Interviewer: The target is pyrroloquinoline quinone biosynthesis protein D, from Hyphomicrobiales.

Target sequence: MRPERITITPQCRPCLPRHVRLRFDDLRGTPIVLAPEKVLWPDEISAAILRLCDGTSSVAEIAAELARTYAAPVEEIETDILAFLQDWSDRLLINVNTDHRVSKARS

Starting nanobody: QVQLQESGGGLVQAGGSLRLSCAASGSTYGIKYMGWYRQAPGKQREFVAISRSGSTDYAGSVKGRFTISRDNAKNTVYLQMNSLEPEDTAVYYCNVIRLDKQYWGQGTQVTVSA

Predicted structure:
């Protein structure tokens, strides 16, 4: 049976699971994501989101940071980040920090 | 969400020129890769040209004849097509990758008569 789906919210503190690593591919000059049995090449903004997924920053904080970087509306960026991270969480490529009691009960 | 609108297609005689435009709208921040593909009747969609940060690349069949350029302020990519041949006849599609999703325009028809 599949584990219960984690819903990504602005208060979640996303992180890369231990089996997922973000690196730089020197041969291609681009970010690369290494996971079991597959390799992913995220686009620039996807990589920027993932670099900020350190388990201590919330989605809302990540959105505020990227709004400054791209000079773009924070609400638009937050909506994009939520959708992106939800897809990656559904594919088991992103976890959330579970140091809240409610979050621990759900995981 | 990215919306793509191509324009500039049409009918031209062999040896002629056309300039295609593709404007991106909606959530366009951070777009680095904009490109052109084409699909001739009965064939698979094929790569034509791509503009990325600081570089461009072309399919061998169009190199030297087509030039891709970009106006980042307008989120618009252009394809200047010179020395057109009947084999260039196709629907030309704009393509963008953003947040691991591909976005495509509706396409613009280019017809090169002999």
């Amino acid at each position: 049976m599949r584990p219960e789906r984690i819903t990504i919210t602005p208060q979640c503190r996303p992180c890369l699971p231990r089996h997922v690593r973000l690196r730089f591919d020197d041969l291609r000059g681009t970010p690369i994501v290494l996971a079991p049995e597959k390799v992913l090449w995220p686009d620039e903004i996807s990589a920027a989101i993932l670099r900020l997924c350190d388990g201590t920053s919330s989605v809302a904080e990540i959105a505020a940071e990227l709004a400054r970087t791209y000079a773009a509306p924070v609400e638009e960026i937050e909506t994009d980040i939520l959708a992106f991270l939800q897809d990656w969480s559904d594919r088991l490529l992103i976890n959330v920090n579970t140091d809240h009691r409610v979050s621990k009960a759900r995981s | 969400q990215v919306q793509l609108q191509e324009s500039g297609g049409g009918l031209v005689q062999a040896g002629g020129s056309l300039r295609l435009s593709c404007a991106a709208s909606g959530s366009t921040y951070g777009i680095k890769y904009m490109g052109w593909y084409r699909q001739a009747p009965g064939k698979q969609r094929e790569f034509v040209a791509i503009s990325r940060s600081g570089s461009t690349d072309y399919a061998g069949s169009v190199k030297g004849r087509f030039t891709i350029s970009r106006d980042n302020a307008k989120n618009t990519v252009y394809l200047q097509m010179n020395s057109l041949e009947p084999e260039d006849t196709a629907v030309y599609y704009c393509n963008v990758i953003r947040l691991d999703k591909q976005y495509w325009g509706q396409g613009t028809q280019v017809t090169v008569s002999a």

Designer: Every structure and binding effect here is predicted, and nothing is measured.

Interviewer: The first step is Y29W in CDR1 with I97F in CDR3, numbering sequentially along the chain. What happens?

Designer: The pair ranks higher and becomes the incumbent. Like the tyrosine, W29 lies against the target's I45, Y70, A72, E76, I77 and D80 and hydrogen-bonds to D80. Its larger ring may cover that partly hydrophobic patch better. F97 rests on the target's D43, which isoleucine only grazes. The binder also gains contacts from S27 to D80, Y33 to D43 and R98 to I45. Neither swap can take sole credit.

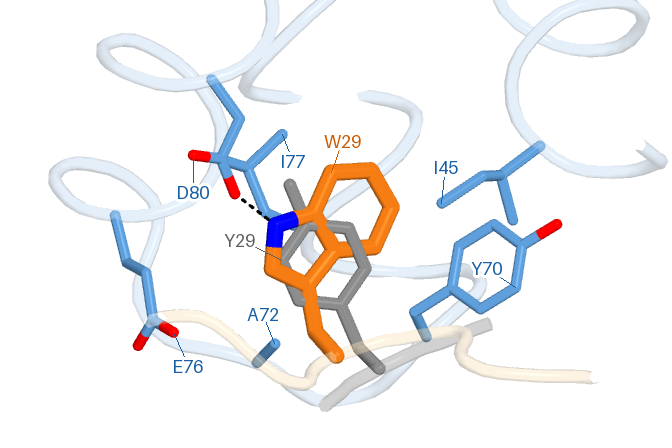
Y29W beside target I45, Y70, I77 and D80, with the old side chain gray, the new one orange and target residues blue. Each close-up shows one of several predicted models, with close polar atoms joined by dashes; a bond that most other predictions lack is treated as absent in the text.

Interviewer: What about R98P and D100G, in CDR3?

Designer: Computed binding goes down sharply. R98 forms a salt bridge with the target's D80, while D100 forms one with R91 and hydrogen-bonds to W88, D43 and S46. Proline and glycine carry no charge and only skim the surface. Losing those complementary charges probably hurts, and both swaps could also reshape the loop.

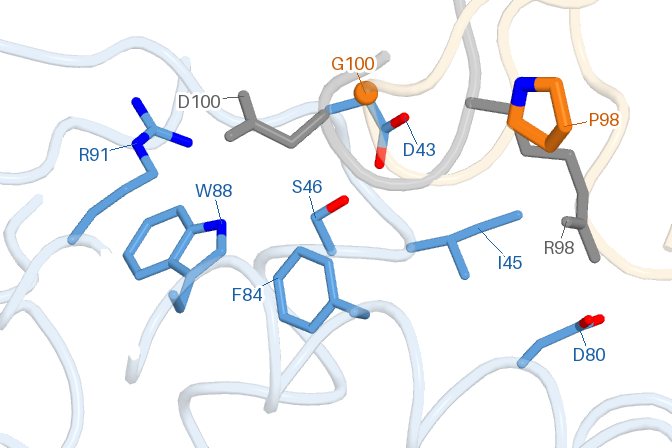
R98P and D100G near target D43, S46, D80, W88 and R91.

Interviewer: And W29Y together with R98Y?

Designer: That ranks lower. Y29 keeps the hydrogen bond to the target's D80 but no longer packs against D80 or E76, and the binder's S27 also leaves E76. Y98 still reaches I45 and D80, with a neutral hydrogen bond replacing the salt bridge. Either the smaller ring or the missing charge could be responsible.

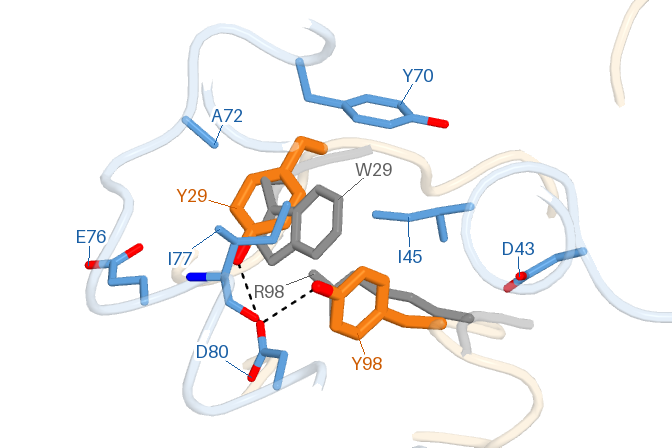
W29Y and R98Y with target I45, Y70, E76 and D80.

Interviewer: How do G26R and Y33R fare in CDR1?

Designer: The design is far less likely to bind, by the model, which cannot place it reliably. In the incumbent, G26 brushes the target's E76 and Y33 rests on D43. Arginine might seem suited to acidic neighbors, but charge alone evidently isn't enough, and there are no trustworthy new contacts to explain why.

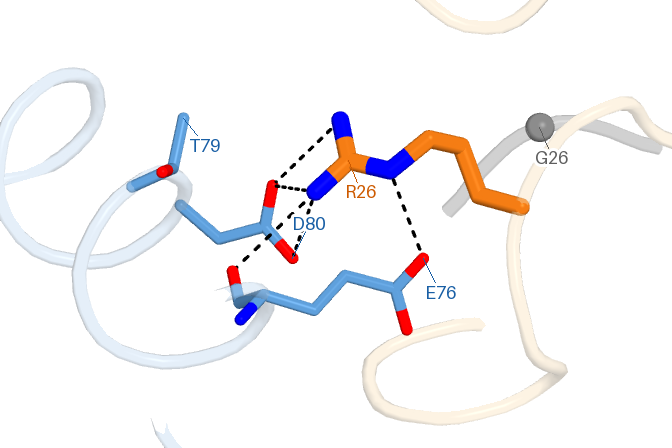
G26R near target E76, T79 and D80.

Interviewer: What comes of F97Y with L99T in CDR3?

Designer: It ranks much lower, with no dependable bound structure. F97 sits on the target's D43. L99 nestles against I45, D80 and F84 while its backbone bonds to D43. Threonine is shorter and more polar, so it may fill that spot poorly, though the added hydroxyl at 97 could matter too.

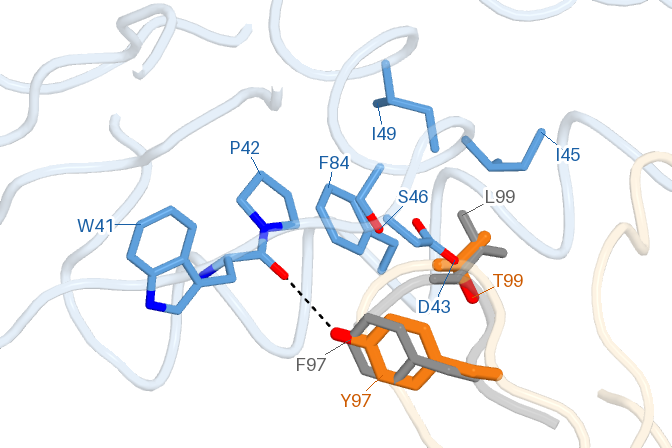
F97Y and L99T among target P42, D43, I45 and F84.

Interviewer: Next, W29F and Q102E?

Designer: Computed binding falls steeply. Phenylalanine has no hydrogen-bond donor, and F29 loses the target's D80 and Y70. The binder's R98 also slips off I45, and D100 loses its backbone bond to D43. Position 102, in CDR3, makes no lasting contact either way, though extra negative charge may be unwelcome near this acidic surface.

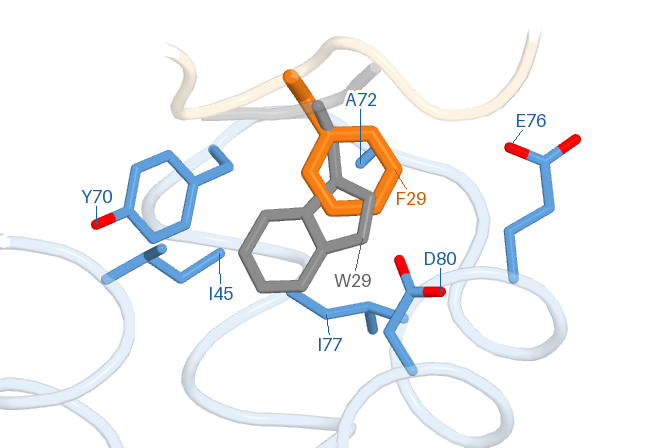
W29F with target I45, Y70, I77 and D80.

Interviewer: Suppose the swaps are F97V and L99N?

Designer: The design ranks far lower, and its placement is uncertain. Valine removes the ring lying on the target's D43, and asparagine brings a polar amide to where leucine meets I45 and F84. As with threonine, I suspect 99 needs a hydrophobic side chain, but both variants also change 97.

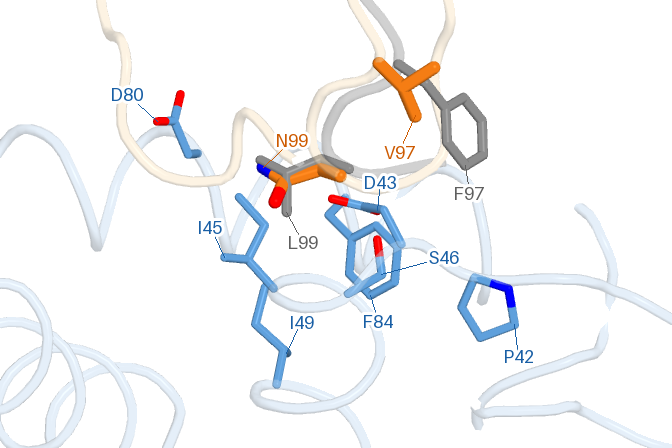
F97V and L99N, laid onto the earlier design's pose, near target D43, I45 and F84.

Interviewer: What does G26L with S27T do?

Designer: It makes the nanobody much less likely to bind, by the model, and no convincing complex emerges. G26 lies at the edge of the target's E76, and S27 hydrogen-bonds to E76 and D80. Threonine retains a hydroxyl but adds a branch, and leucine restricts a backbone that glycine leaves flexible. Either might disturb the loop.

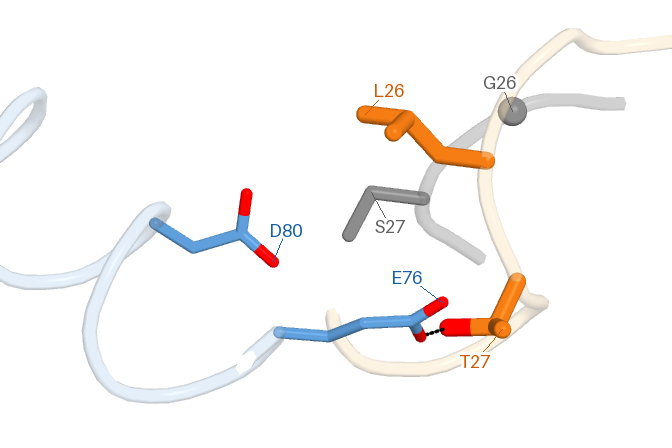
G26L and S27T beside target E76 and D80.

Interviewer: And G26V paired with G30L?

Designer: Computed binding drops heavily, again without a reliable placement. These CDR1 glycines touch the target only lightly, G26 at E76 and G30 at I45 and Y70. They may provide clearance or backbone angles that bulkier residues cannot, so a faint contact need not mean spare room.

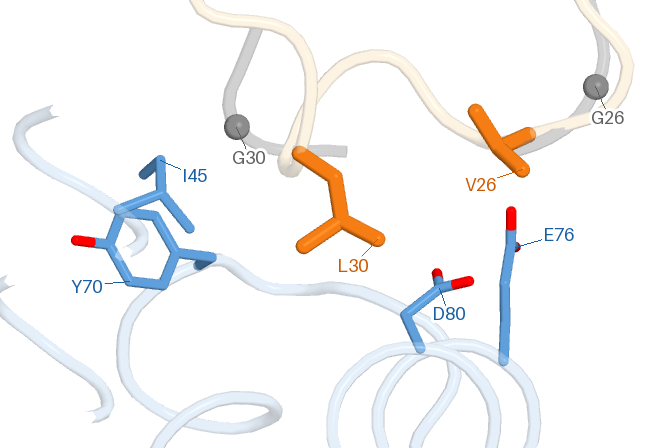
G26V and G30L near target I45, Y70, E76 and D80.

Interviewer: Where do W29L and G30R land?

Designer: They rank far below the incumbent, and the model settles on no clear complex. Leucine lacks tryptophan's broad face and its donor for the target's D80. Arginine puts a long, charged chain where glycine skirts I45 and Y70. Both are plausible causes.

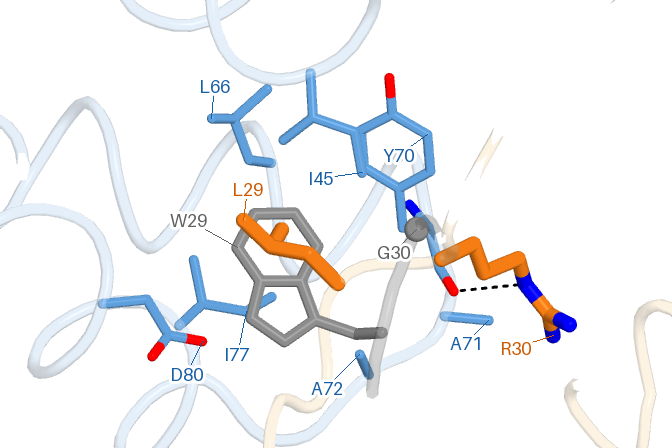
W29L and G30R among target I45, Y70, I77 and D80.

Interviewer: How about I31G and K32P, in CDR1?

Designer: Computed binding goes up, and both swaps enter the incumbent. Position 31 has no stable contact before or after, and proline gives up K32's packing on the target's E44. The binder's Y33 now lies against E44 and hydrogen-bonds to its backbone. Flexible glycine beside rigid proline may shape the loop to present that tyrosine.

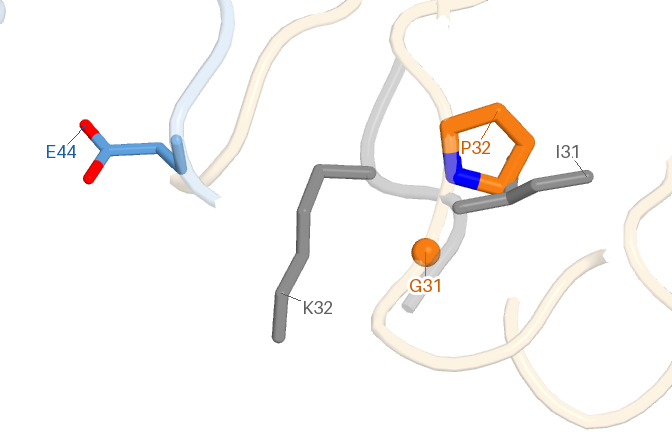
I31G and K32P near target E44.

Interviewer: From there, what about W29F with F97I?

Designer: The result ranks lower. F29 loses the target's Y70 and the hydrogen bond to D80, and I97 keeps D43 but misses P42, which F97 now reaches. The binder's S27 also loses its bonds to E76 and D80, and R98 leaves I45. These larger rings seem to support their neighbors' contacts as well as their own.

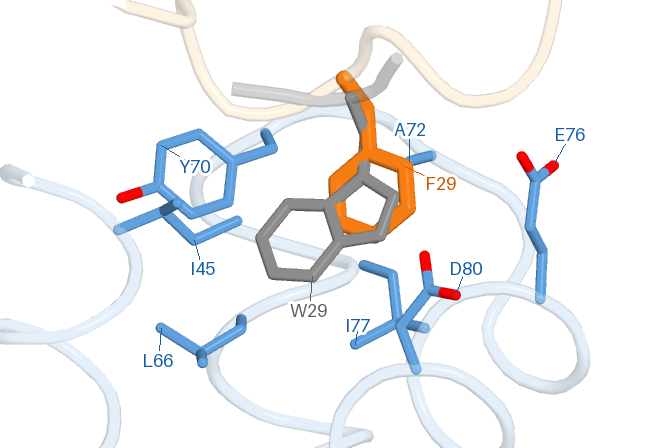
W29F beside target I45, Y70, E76 and D80.

Interviewer: Then Y33H and F97R?

Designer: That version is less likely to bind, by the model. Y33 covers the target's D43 and E44, and F97 covers P42 and D43, whereas histidine and arginine merely graze D43. The binder's L99 picks up S46, but D100 loses its backbone bonds to D43 and S46. Despite its acidity, this stretch appears to prefer broad rings to a positive charge.

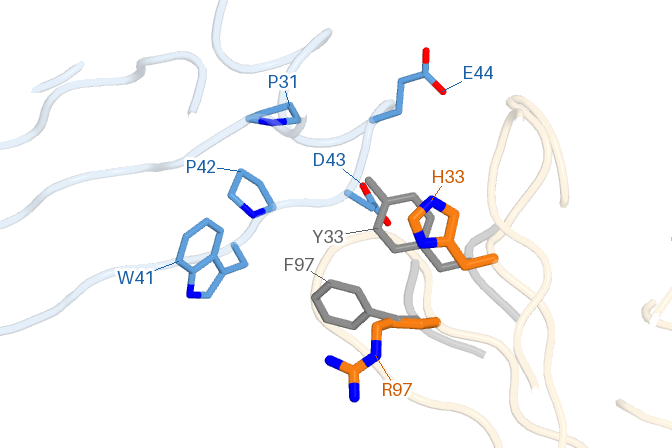
Y33H and F97R near target P42, D43 and E44.

Interviewer: What follows from T28L in CDR1 and G54R in CDR2?

Designer: The design ranks higher, so it takes over as the incumbent. The binder's T28 just brushes the target's E76, and neither L28 nor R54 makes a persistent contact. The contacts don't explain this gain.

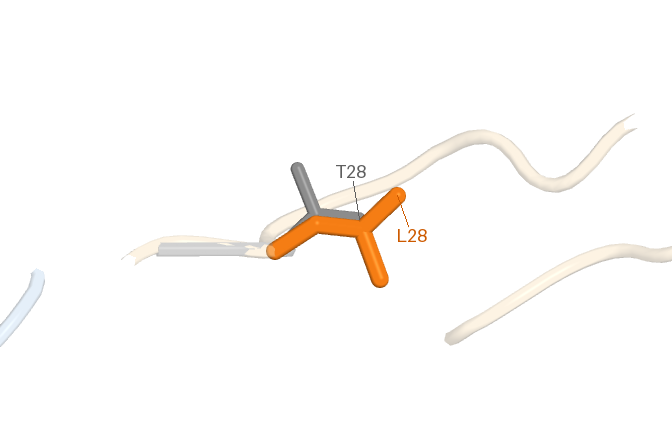
T28L, with no target residue close enough to be drawn.

Interviewer: And S55G in CDR2 with F97G?

Designer: Computed binding goes down a long way. G55 loses serine's faint contact with the target's R28 and T30, while G97 leaves P42 and hardly reaches D43. The binder's Y33 comes off E44, and S27 loses its bond to E76. New packing, W29 on I49 and L66 and L99 on F84, doesn't compensate. I suspect the missing ring, though it isn't isolated.

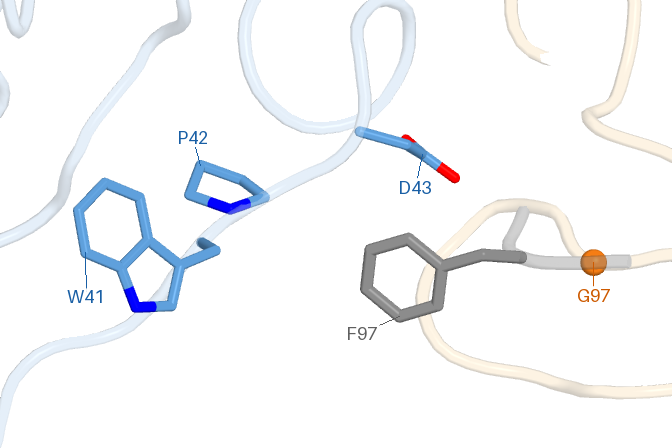
F97G beside target W41, P42 and D43.

Interviewer: What is the effect of S27R with Y33R?

Designer: The pair ranks lower. R27 gains a salt bridge with the target's E76 but gives up serine's hydrogen bonds to E76 and D80. R33 stays on D43 but loses E44, and the binder's R52 leaves the target's T30. One new salt bridge apparently cannot replace that close fit.

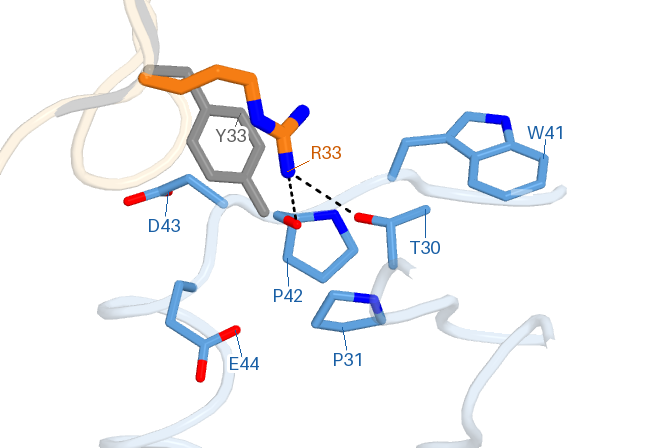
Y33R near target T30, P42, D43 and E44.

Interviewer: Which design is best overall?

Designer: The one carrying T28L, Y29W, I31G, K32P, G54R and I97F. It ranks far higher than the start, and its interface is predicted with confidence.

Final sequence: QVQLQESGGGLVQAGGSLRLSCAASGSLWGGPYMGWYRQAPGKQREFVAISRSRSTDYAGSVKGRFTISRDNAKNTVYLQMNSLEPEDTAVYYCNVFRLDKQYWGQGTQVTVSA

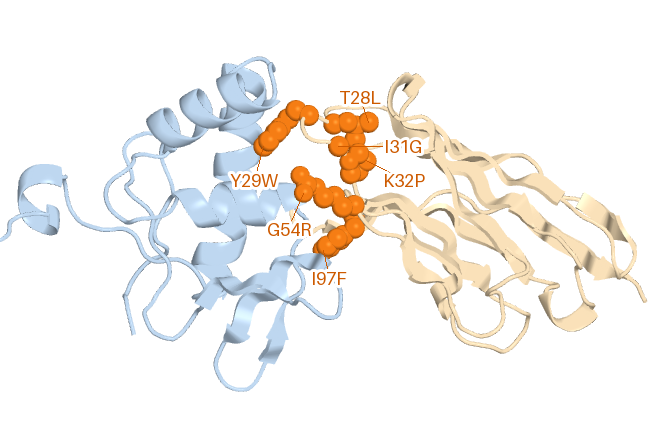
The final complex, with the target pale blue, the binder pale orange and side chains that differ from the start as orange spheres.

Interviewer: So what does this target want from a binder?

Designer: The predictions favor an interface carried by CDR1 and CDR3. Tryptophan at 29 covers the target's I45, Y70 and I77 and hydrogen-bonds to D80, supported by a small hydroxyl at 27 reaching E76 and D80. Aromatic Y33 and F97 cover the target's P42 to E44 stretch, apparently helped by the binder's G31 and P32. Hydrophobic L99 sits on I45, flanked by charges with specific partners: R98 with the target's D80, and D100 with its R91.

The predictions discourage replacing the binder's glycines at 26 and 30, shrinking its rings, making 99 polar, or adding arginine simply because an acidic residue is near. Since the swaps all come in pairs, each single-position preference remains an inference.